# Two Helices Against AttT: A Minibinder, Residue by Residue

The target is AttT, a protein from Pseudomonadota whose sequence resembles the GNAT family of acetyltransferases; the stretch used here may be only one domain of it.

Target sequence: MTIDYAILHATPTVQVYRNLRQAAGLSPKTLEAASRGLPNTLFAVQIIHDSEVVAMGRVIGDGGTFYQVVDIAVTPAHQGRGLGKKIMREIQAYLQLAVPPSGYVSLLADGEAYRLYQQFGFALTAPATVGMALKNTEGPHHLPGKLPQDLRQ

The site is built mainly from strand residues: A6, I7, L8, H9 and A10, with I48, E52 and V53 alongside. Loop residues D4, Y5, T13 and S51 complete it. Much of this surface is small or greasy, but it also offers acids at D4 and E52, and backbone groups that can form hydrogen bonds.

The binder is an 87-residue minibinder that meets this site with two of its helices.

Starting binder: DNEEIVREIKVLLNYLKKQAGYDPKEVLRLVITAVKTGMSKEEVAELGKKEFKIDFAEVFVSMVNLGYRMPKDEAIKSLEKLLEKLQ

Computed backbone of the complex, before any changes:
Amino acid sequence: MTIDYAILHATPTVQVYRNLRQAAGLSPKTLEAASRGLPNTLFAVQIIHDSEVVAMGRVIGDGGTFYQVVDIAVTPAHQGRGLGKKIMREIQAYLQLAVPPSGYVSLLADGEAYRLYQQFGFALTAPATVGMALKNTEGPHHLPGKLPQDLRQ
Amino acid sequence: DNEEIVREIKVLLNYLKKQAGYDPKEVLRLVITAVKTGMSKEEVAELGKKEFKIDFAEVFVSMVNLGYRMPKDEAIKSLEKLLEKLQ
């Protein structure tokens, strides 16, 4: 079987986004959270196989001082094929062009995922700097990279 | 390499066909036109907004950008060859 992948530099639709998080075992995002958040994406990459999105990655931030890499996900059927590395190469290329001097780029790594990110220059910052998270009432697995915003809809 | 770029464009053409019903021949003609003309980033984005639904305009932009990763005359040759295979 030939496995042809295409890289698409575009923000996923809300439906693709929510489905891919669920398929990859990431905590769910509500329709409202995804609908409000995805338009604020600085950079996104999707990987297409057989006319389906099978992987994604996103960069969010203010476009200058702080950036966060979020939503790195690969569907289980396509894991172990280097797609996480493909996504990180695209993100790295974007960051190298977009982040000005003094811009700070961070991420939060689940479990062993830090090993992937280290290959792209990310380093553990503990103990000098530690991550901190505030859980909301949504569920047990909350990605704390974005504060709730006071918006209707 | 050029062959890998052309394969990626084929995957995106099939994506547009399956997800939104766009004719891959007509989409590829637009890509070839953009590359031949040397459209700016802004012109490609405007063409994408004009010809495609909002969720898919960036897919068109991505294909044109892939075409620009090849030297222009090689891109045109390779994409016209792909167009012949679709007909």

In the starting model, helix 1 did most of the work. The binder's E8, V11 and L12 packed on the target's A6, with V11 also reaching D4 and I48. Farther along, Y15 packed on I48 and S51, K18 packed on S51, N14 hydrogen-bonded to S51 through its own backbone, and the side chain of Q19 hydrogen-bonded to the backbone of S51. Helix 4 added E58 on A10 and V59 on L8.

Every structure and every binding outcome described here was computed, and none was measured in a laboratory. Each round made one or more replacements in the running best, the design to beat at that point.

## Helix 1 at A6, I48 and S51, with E58 opposite A10

Round 1 paired Y15M with E58R. Together they were predicted to be damaging, so the starting design remained the running best. Y15, on helix 1, had packed on I48 and S51, while E58, on helix 4, had packed on A10. With both changed, the model could not place the complex with confidence, so no new contacts can be read. One plausible factor is the reversal of charge at position 58.

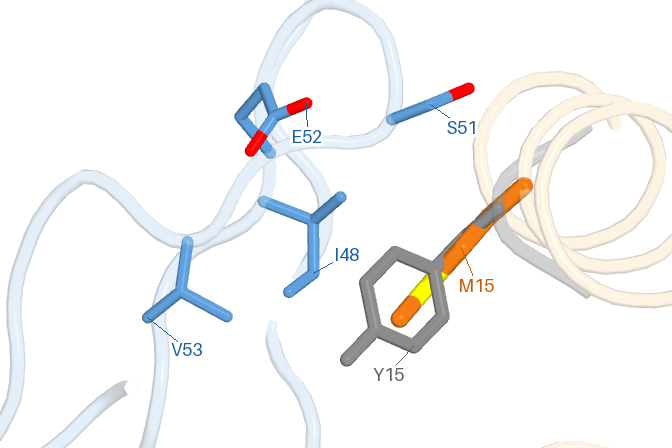
Close-up of Y15M, with the old side chain in gray, the new one in orange, and the target's I48, S51, E52 and V53 in blue. The close-ups each come from a single predicted structure, whose polar contacts are dashed; only those that persist from model to model count as bonds in the text.

Round 2 brought L12H and Q19K, both on helix 1. The pair was predicted to bind more weakly, and the running best stayed put. L12 had packed on A6, and Q19's side chain had held the backbone of S51. Neither contact could be traced afterward, because the pose was uncertain. Histidine is more polar than leucine, which may suit the nonpolar A6 poorly.

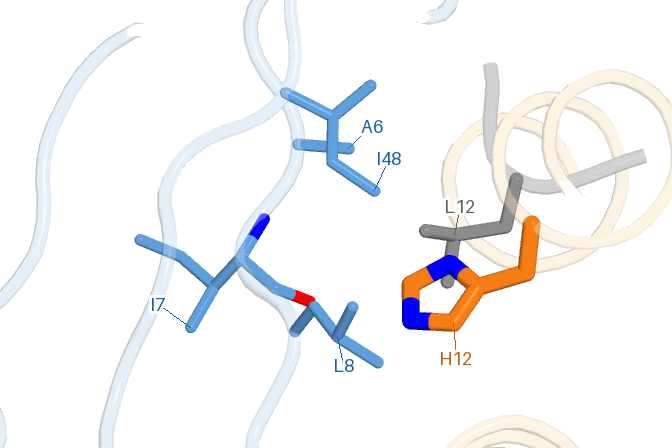
Close-up of L12H beside the target's A6, I7, L8 and I48.

Round 3 tried Y15F and E58Q. The modelled interface neither improved nor deteriorated to any real degree, and the replacements were not carried forward. F15 still packed on I48 and S51 and now touched V53 too, while Q58 stayed on A10. Elsewhere, the side chain of E8 gained a hydrogen bond to the backbone of I7. Phenylalanine keeps the aromatic ring and loses only the hydroxyl, which probably explains why the packing survived.

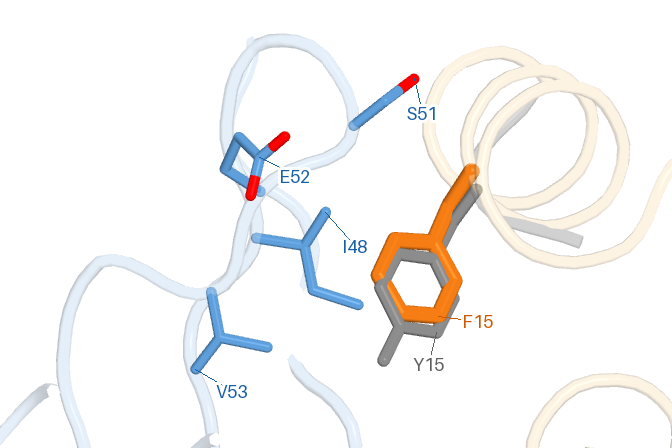
Close-up of Y15F beside the target's I48, S51, E52 and V53.

Round 4 combined N14R, Y15I and E58K. This set was predicted to be severely damaging, and the starting design was kept. At stake were N14's backbone hydrogen bond to S51, Y15's packing on I48 and S51, and E58's packing on A10. The model gave no trustworthy arrangement to replace them. Isoleucine is greasy but has no aromatic ring, a possible contributor among three simultaneous changes.

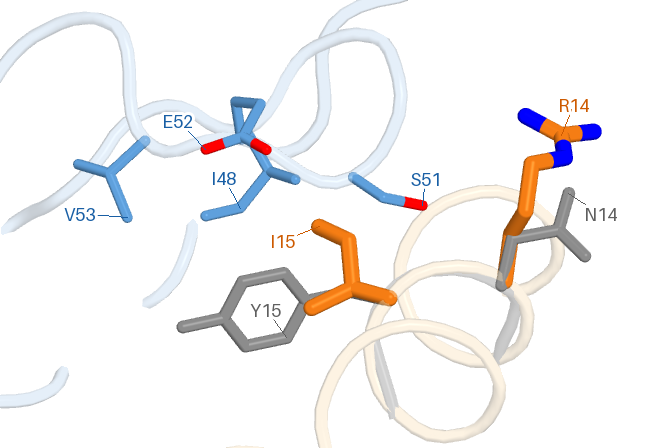
Close-up of Y15I and N14R, laid onto the earlier design's pose, with the target's I48, S51, E52 and V53.

## Positions 18 and 19, facing S51 and E52

Round 5 joined K18E to Q19K, neighbors on helix 1. The modelled interface clearly improved, and this design became the running best. E18 kept the packing on S51 that K18 had made. K19 gave up Q19's hydrogen bond to the S51 backbone and formed a salt bridge with the target's E52 instead. That pairing of opposite charges may account for some of the gain, though the two replacements were never separated, and Q19K had also been part of the losing pair in round 2.

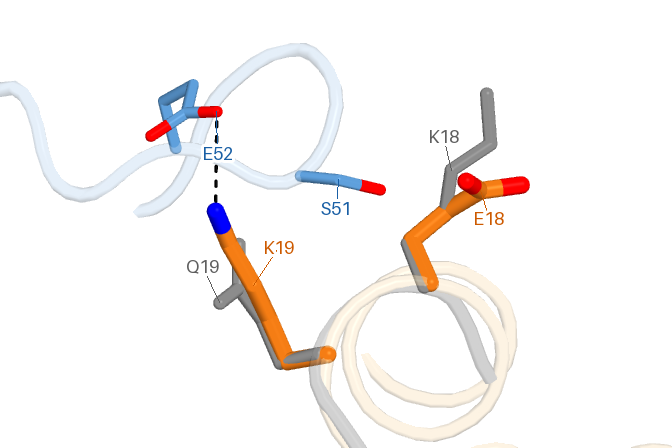
Close-up of Q19K and K18E beside the target's S51 and E52.

## Helix 4 at L8 and A10, and the ends of the contact surface

Round 6 put R7D on helix 1 together with E58L and V59F on helix 4. The trio was predicted to be severely harmful, leaving the running best unchanged. R7 had made no steady contact with the target, whereas E58 had packed on A10 and V59 on L8. The complex could no longer be placed reliably. Phenylalanine is much bulkier than valine, so crowding near L8 is one possibility.

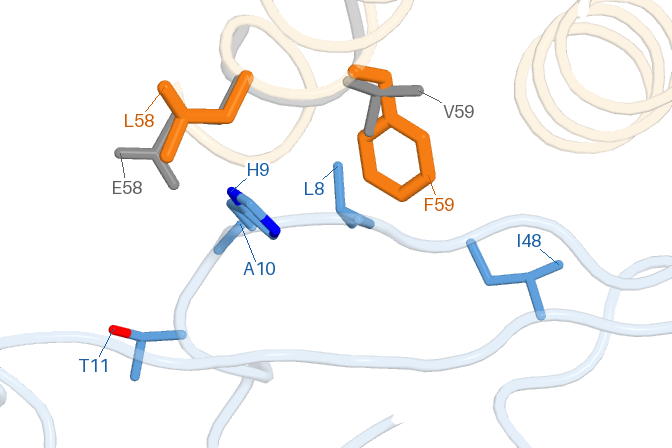
Close-up of E58L and V59F beside the target's L8, H9, A10, T11 and I48.

Round 7 consisted of E4I, L12Y and D55S. It was predicted to bind far more weakly, and nothing was carried forward. E4, near the start of helix 1, had no steady target contact. L12 packed on A6, and D55, in the loop before helix 4, packed on T13. No dependable pose emerged to show what became of them. Tyrosine is larger than leucine and carries a polar hydroxyl, either of which might disturb the fit on A6.

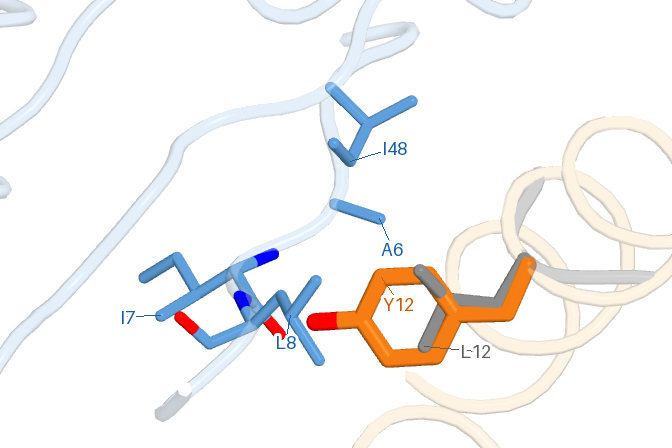
Close-up of L12Y, laid onto the earlier design's pose, with the target's A6, I7, L8 and I48.

Round 8 made two replacements, K19T and V59L. They were predicted to be severely damaging, and the running best held. K19 had its salt bridge with E52, and V59 its packing on L8; the new model was too uncertain to show either site. Threonine is short and uncharged, so it cannot form that salt bridge, a likely part of the loss.

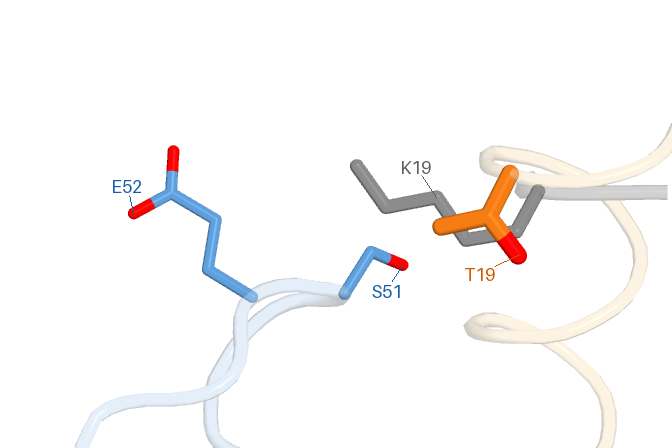
Close-up of K19T beside the target's S51 and E52.

Round 9 tested R7T, D55H and E58I. The modelled interface deteriorated badly, and the running best was retained. R7 still lacked a steady contact, D55 packed on T13, and E58 packed on A10. Again, the prediction offered no firm placement. Isoleucine at 58 swaps a polar side chain for a greasy one, which may be unfavorable there, but the round cannot isolate it.

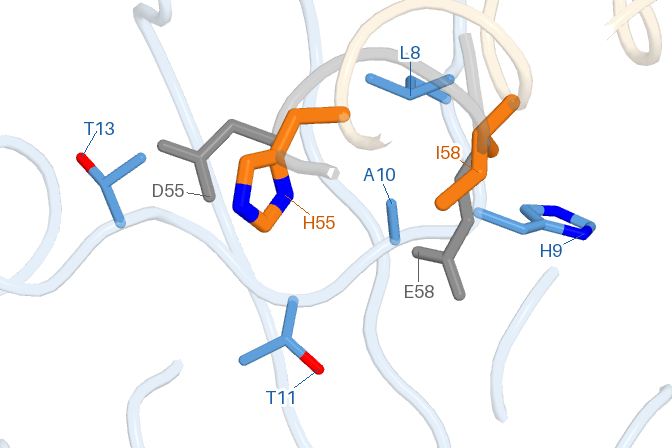
Close-up of E58I and D55H beside the target's L8, H9, A10, T11 and T13.

## V11, N14 and E8 along helix 1

Round 10 introduced V11R, E18D and V59L. The combination was predicted to be severely harmful and was dropped. V11 had packed on D4, A6 and I48, E18 on S51, and V59 on L8. The model found no convincing pose for the changed design. Arginine would bring a long, charged side chain to a spot where valine had met the nonpolar A6 and I48, a plausible source of trouble.

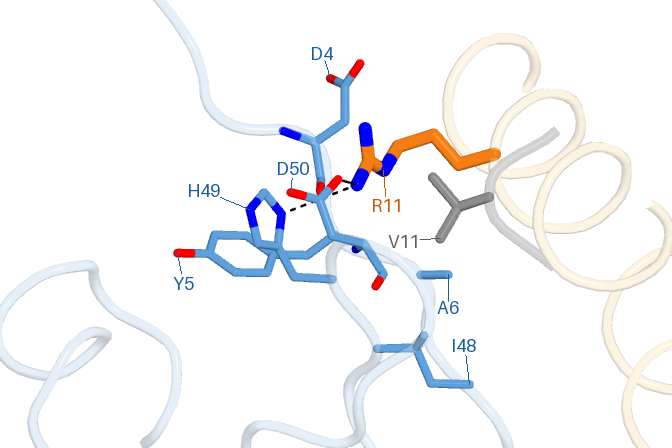
Close-up of V11R beside the target's D4, Y5, A6, I48, H49 and D50.

Round 11 paired E4F with N14S. The two were predicted to be tolerated, with no meaningful change, and the running best stayed as it was. F4 made no steady target contact, just like E4 before it. S14 kept the hydrogen bond to S51, presumably because the binder's backbone makes it, not the side chain. E8 also gained a side-chain hydrogen bond to the backbone of I7.

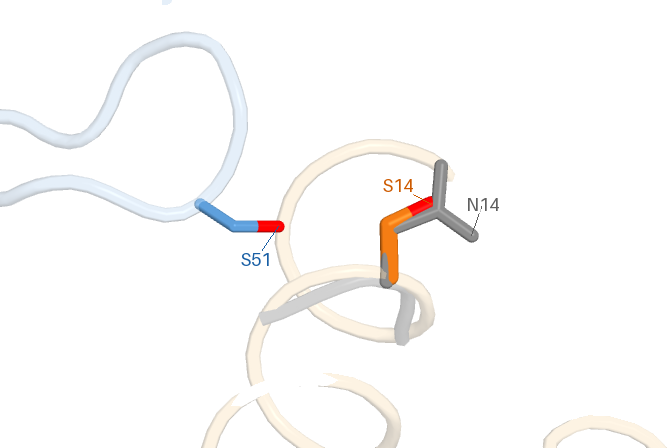
Close-up of N14S beside the target's S51.

Round 12 combined E8W, E18M and D55E. It was predicted to be damaging, so the running best survived. Yet several contacts grew: W8 packed on A6 and I7 and hydrogen-bonded to the backbone of Y5, S62 hydrogen-bonded to the backbone of H9, and the binder's R69 formed a salt bridge with the target's E90. M18 still packed on S51. Against that, E55 lost D55's contact with T13, and V11 lost its packing on D4. The contacts alone do not explain the result.

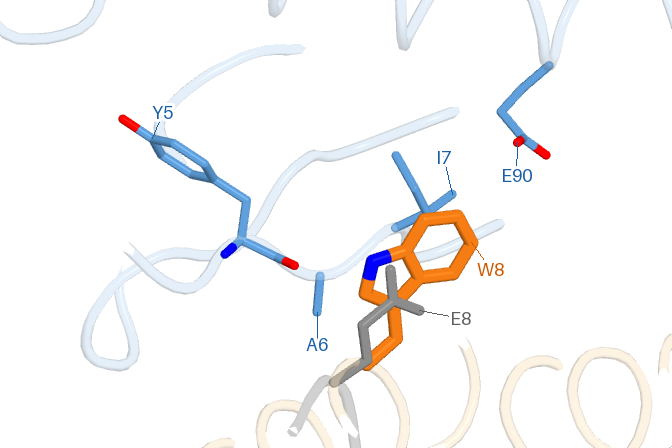
Close-up of E8W beside the target's Y5, A6, I7 and E90.

Round 13 brought L12Y, I54P and E58M. The modelled interface deteriorated severely, and the set was discarded. L12 had packed on A6 and E58 on A10, while I54, in the loop before helix 4, had no steady target contact. The complex could not be positioned with confidence. Proline restricts the backbone, so I54P may have disturbed the loop, although any of the three could have contributed.

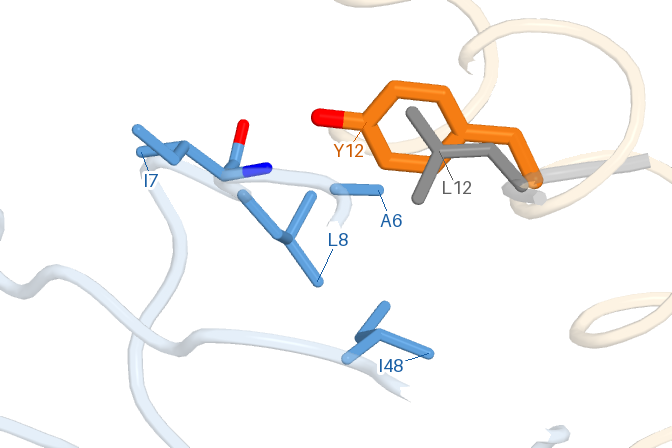
Close-up of L12Y beside the target's A6, I7, L8 and I48.

## Position 62 along I7, L8 and H9

Round 14 made two replacements on helix 4, E58Q and S62M. They were predicted to be clearly advantageous, and the result became the running best. Q58 packed on A10 as E58 had. S62 had made only slight contact with L8 and H9, whereas M62 packed on I7, L8 and H9. Methionine's longer, nonpolar side chain probably helped cover this stretch, though the pair was not tested apart.

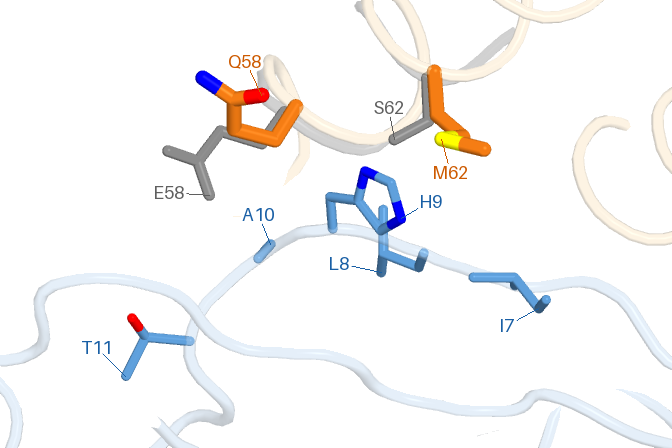
Close-up of E58Q and S62M beside the target's I7, L8, H9, A10 and T11.

Round 15 returned to helix 1 with E8F, L12D and N14L. The trio was predicted to bind far more weakly, and the running best stayed. E8 and L12 had both packed on A6, and N14 had hydrogen-bonded to S51. No reliable pose showed their replacements at work. Aspartate places a negative charge where leucine had offered a greasy surface, a probable handicap.

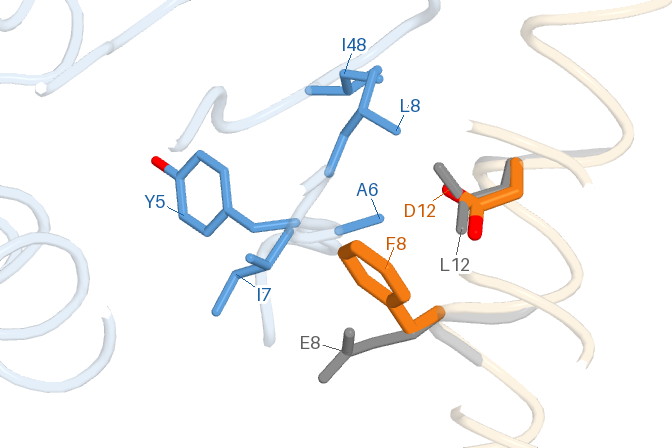
Close-up of E8F and L12D, laid onto the earlier design's pose, with the target's Y5, A6, I7, L8 and I48.

Round 16 combined R7K, Q58D and M62N. It was predicted to bind clearly more tightly and became the running best. There was a cost: R7 had by now formed a salt bridge with the target's D4, and K7 made only slight contact with it. D58 held the packing on A10. N62 kept packing on L8 and gained side-chain hydrogen bonds to the backbone of I7 and H9. Those polar contacts may outweigh the losses, but no variant isolated them.

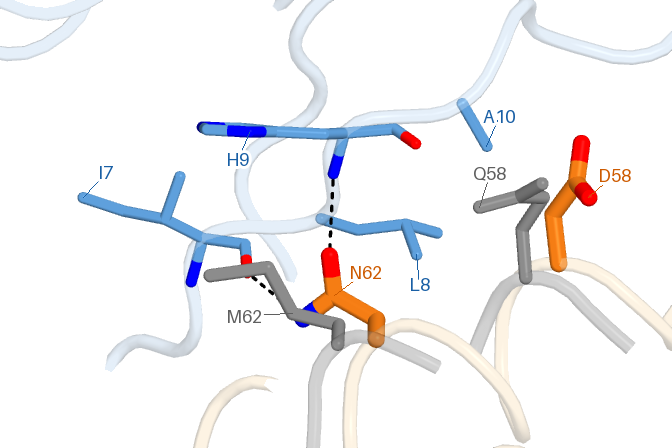
Close-up of M62N and Q58D beside the target's I7, L8, H9 and A10.

## N14 and Y15 at the S51 corner

Round 17 tried N14H and Y15V. The pair was predicted to be severely damaging, and the running best was kept. N14 had made two hydrogen bonds to S51, one through its backbone, and Y15 had packed on I48, S51 and V53. The altered complex had no confident placement. Valine is smaller than tyrosine and not aromatic, so it would probably cover less of this patch.

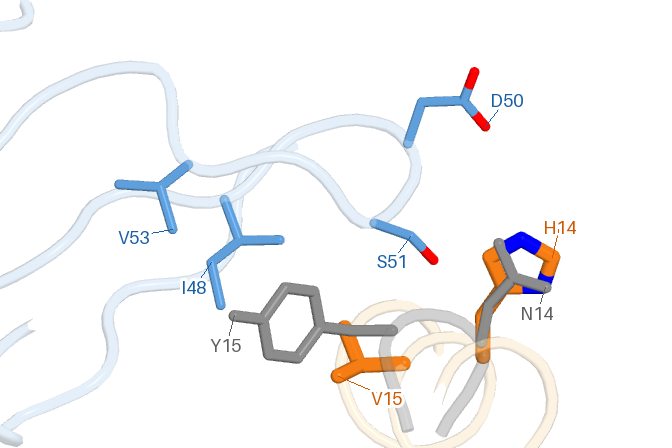
Close-up of Y15V and N14H beside the target's I48, D50, S51 and V53.

## The complete interface

The overall best was the design from round 16, predicted to be far better than the start. It differs by R7K, K18E, Q19K, E58D and S62N.

Final binder: DNEEIVKEIKVLLNYLKEKAGYDPKEVLRLVITAVKTGMSKEEVAELGKKEFKIDFADVFVNMVNLGYRMPKDEAIKSLEKLLEKLQ

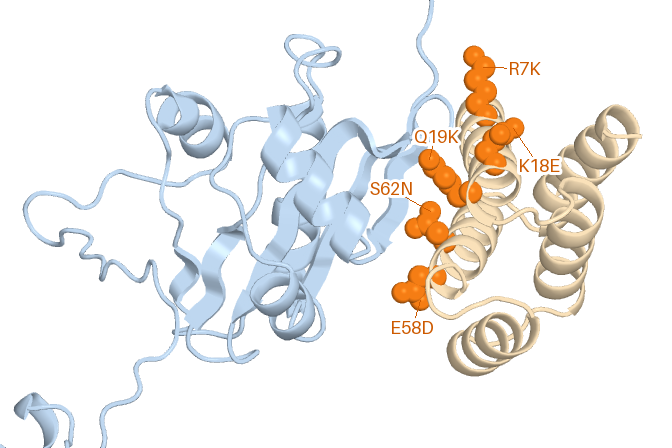
The whole final complex, with the target in pale blue, the binder in pale orange, and the side chains that differ from the start shown as orange spheres.

## What this target wants from a binder

The predictions favor a greasy stripe on helix 1: V11 on D4, A6 and I48, and L12 on A6. Histidine, tyrosine and aspartate at 12, and arginine at 11, appeared only in losing combinations. Position 15 favors an aromatic ring against I48, S51 and V53: phenylalanine was tolerated, while methionine, isoleucine and valine came with losses. E8 is best kept, since it packs on A6 and can hydrogen-bond to the backbone of I7; tryptophan and phenylalanine there came with losses.

At S51, position 14 favors a small polar residue, with asparagine kept and serine tolerated. Next to it, E18 with K19 is the favored pair, the lysine answering the target's E52.

On helix 4, position 58 favors a polar side chain that is neutral or acidic, beside A10. Basic and greasy choices there appeared only in losing sets. V59 is best left alone on L8, as larger leucine and phenylalanine never accompanied a gain. Position 62 favors a side chain that reaches the strand, and asparagine, which can bond to the backbone of I7 and H9, was in the best design. In the loop, D55 on T13 is also worth keeping. Most of these replacements were made in company, so each lesson is a lean, not a proof.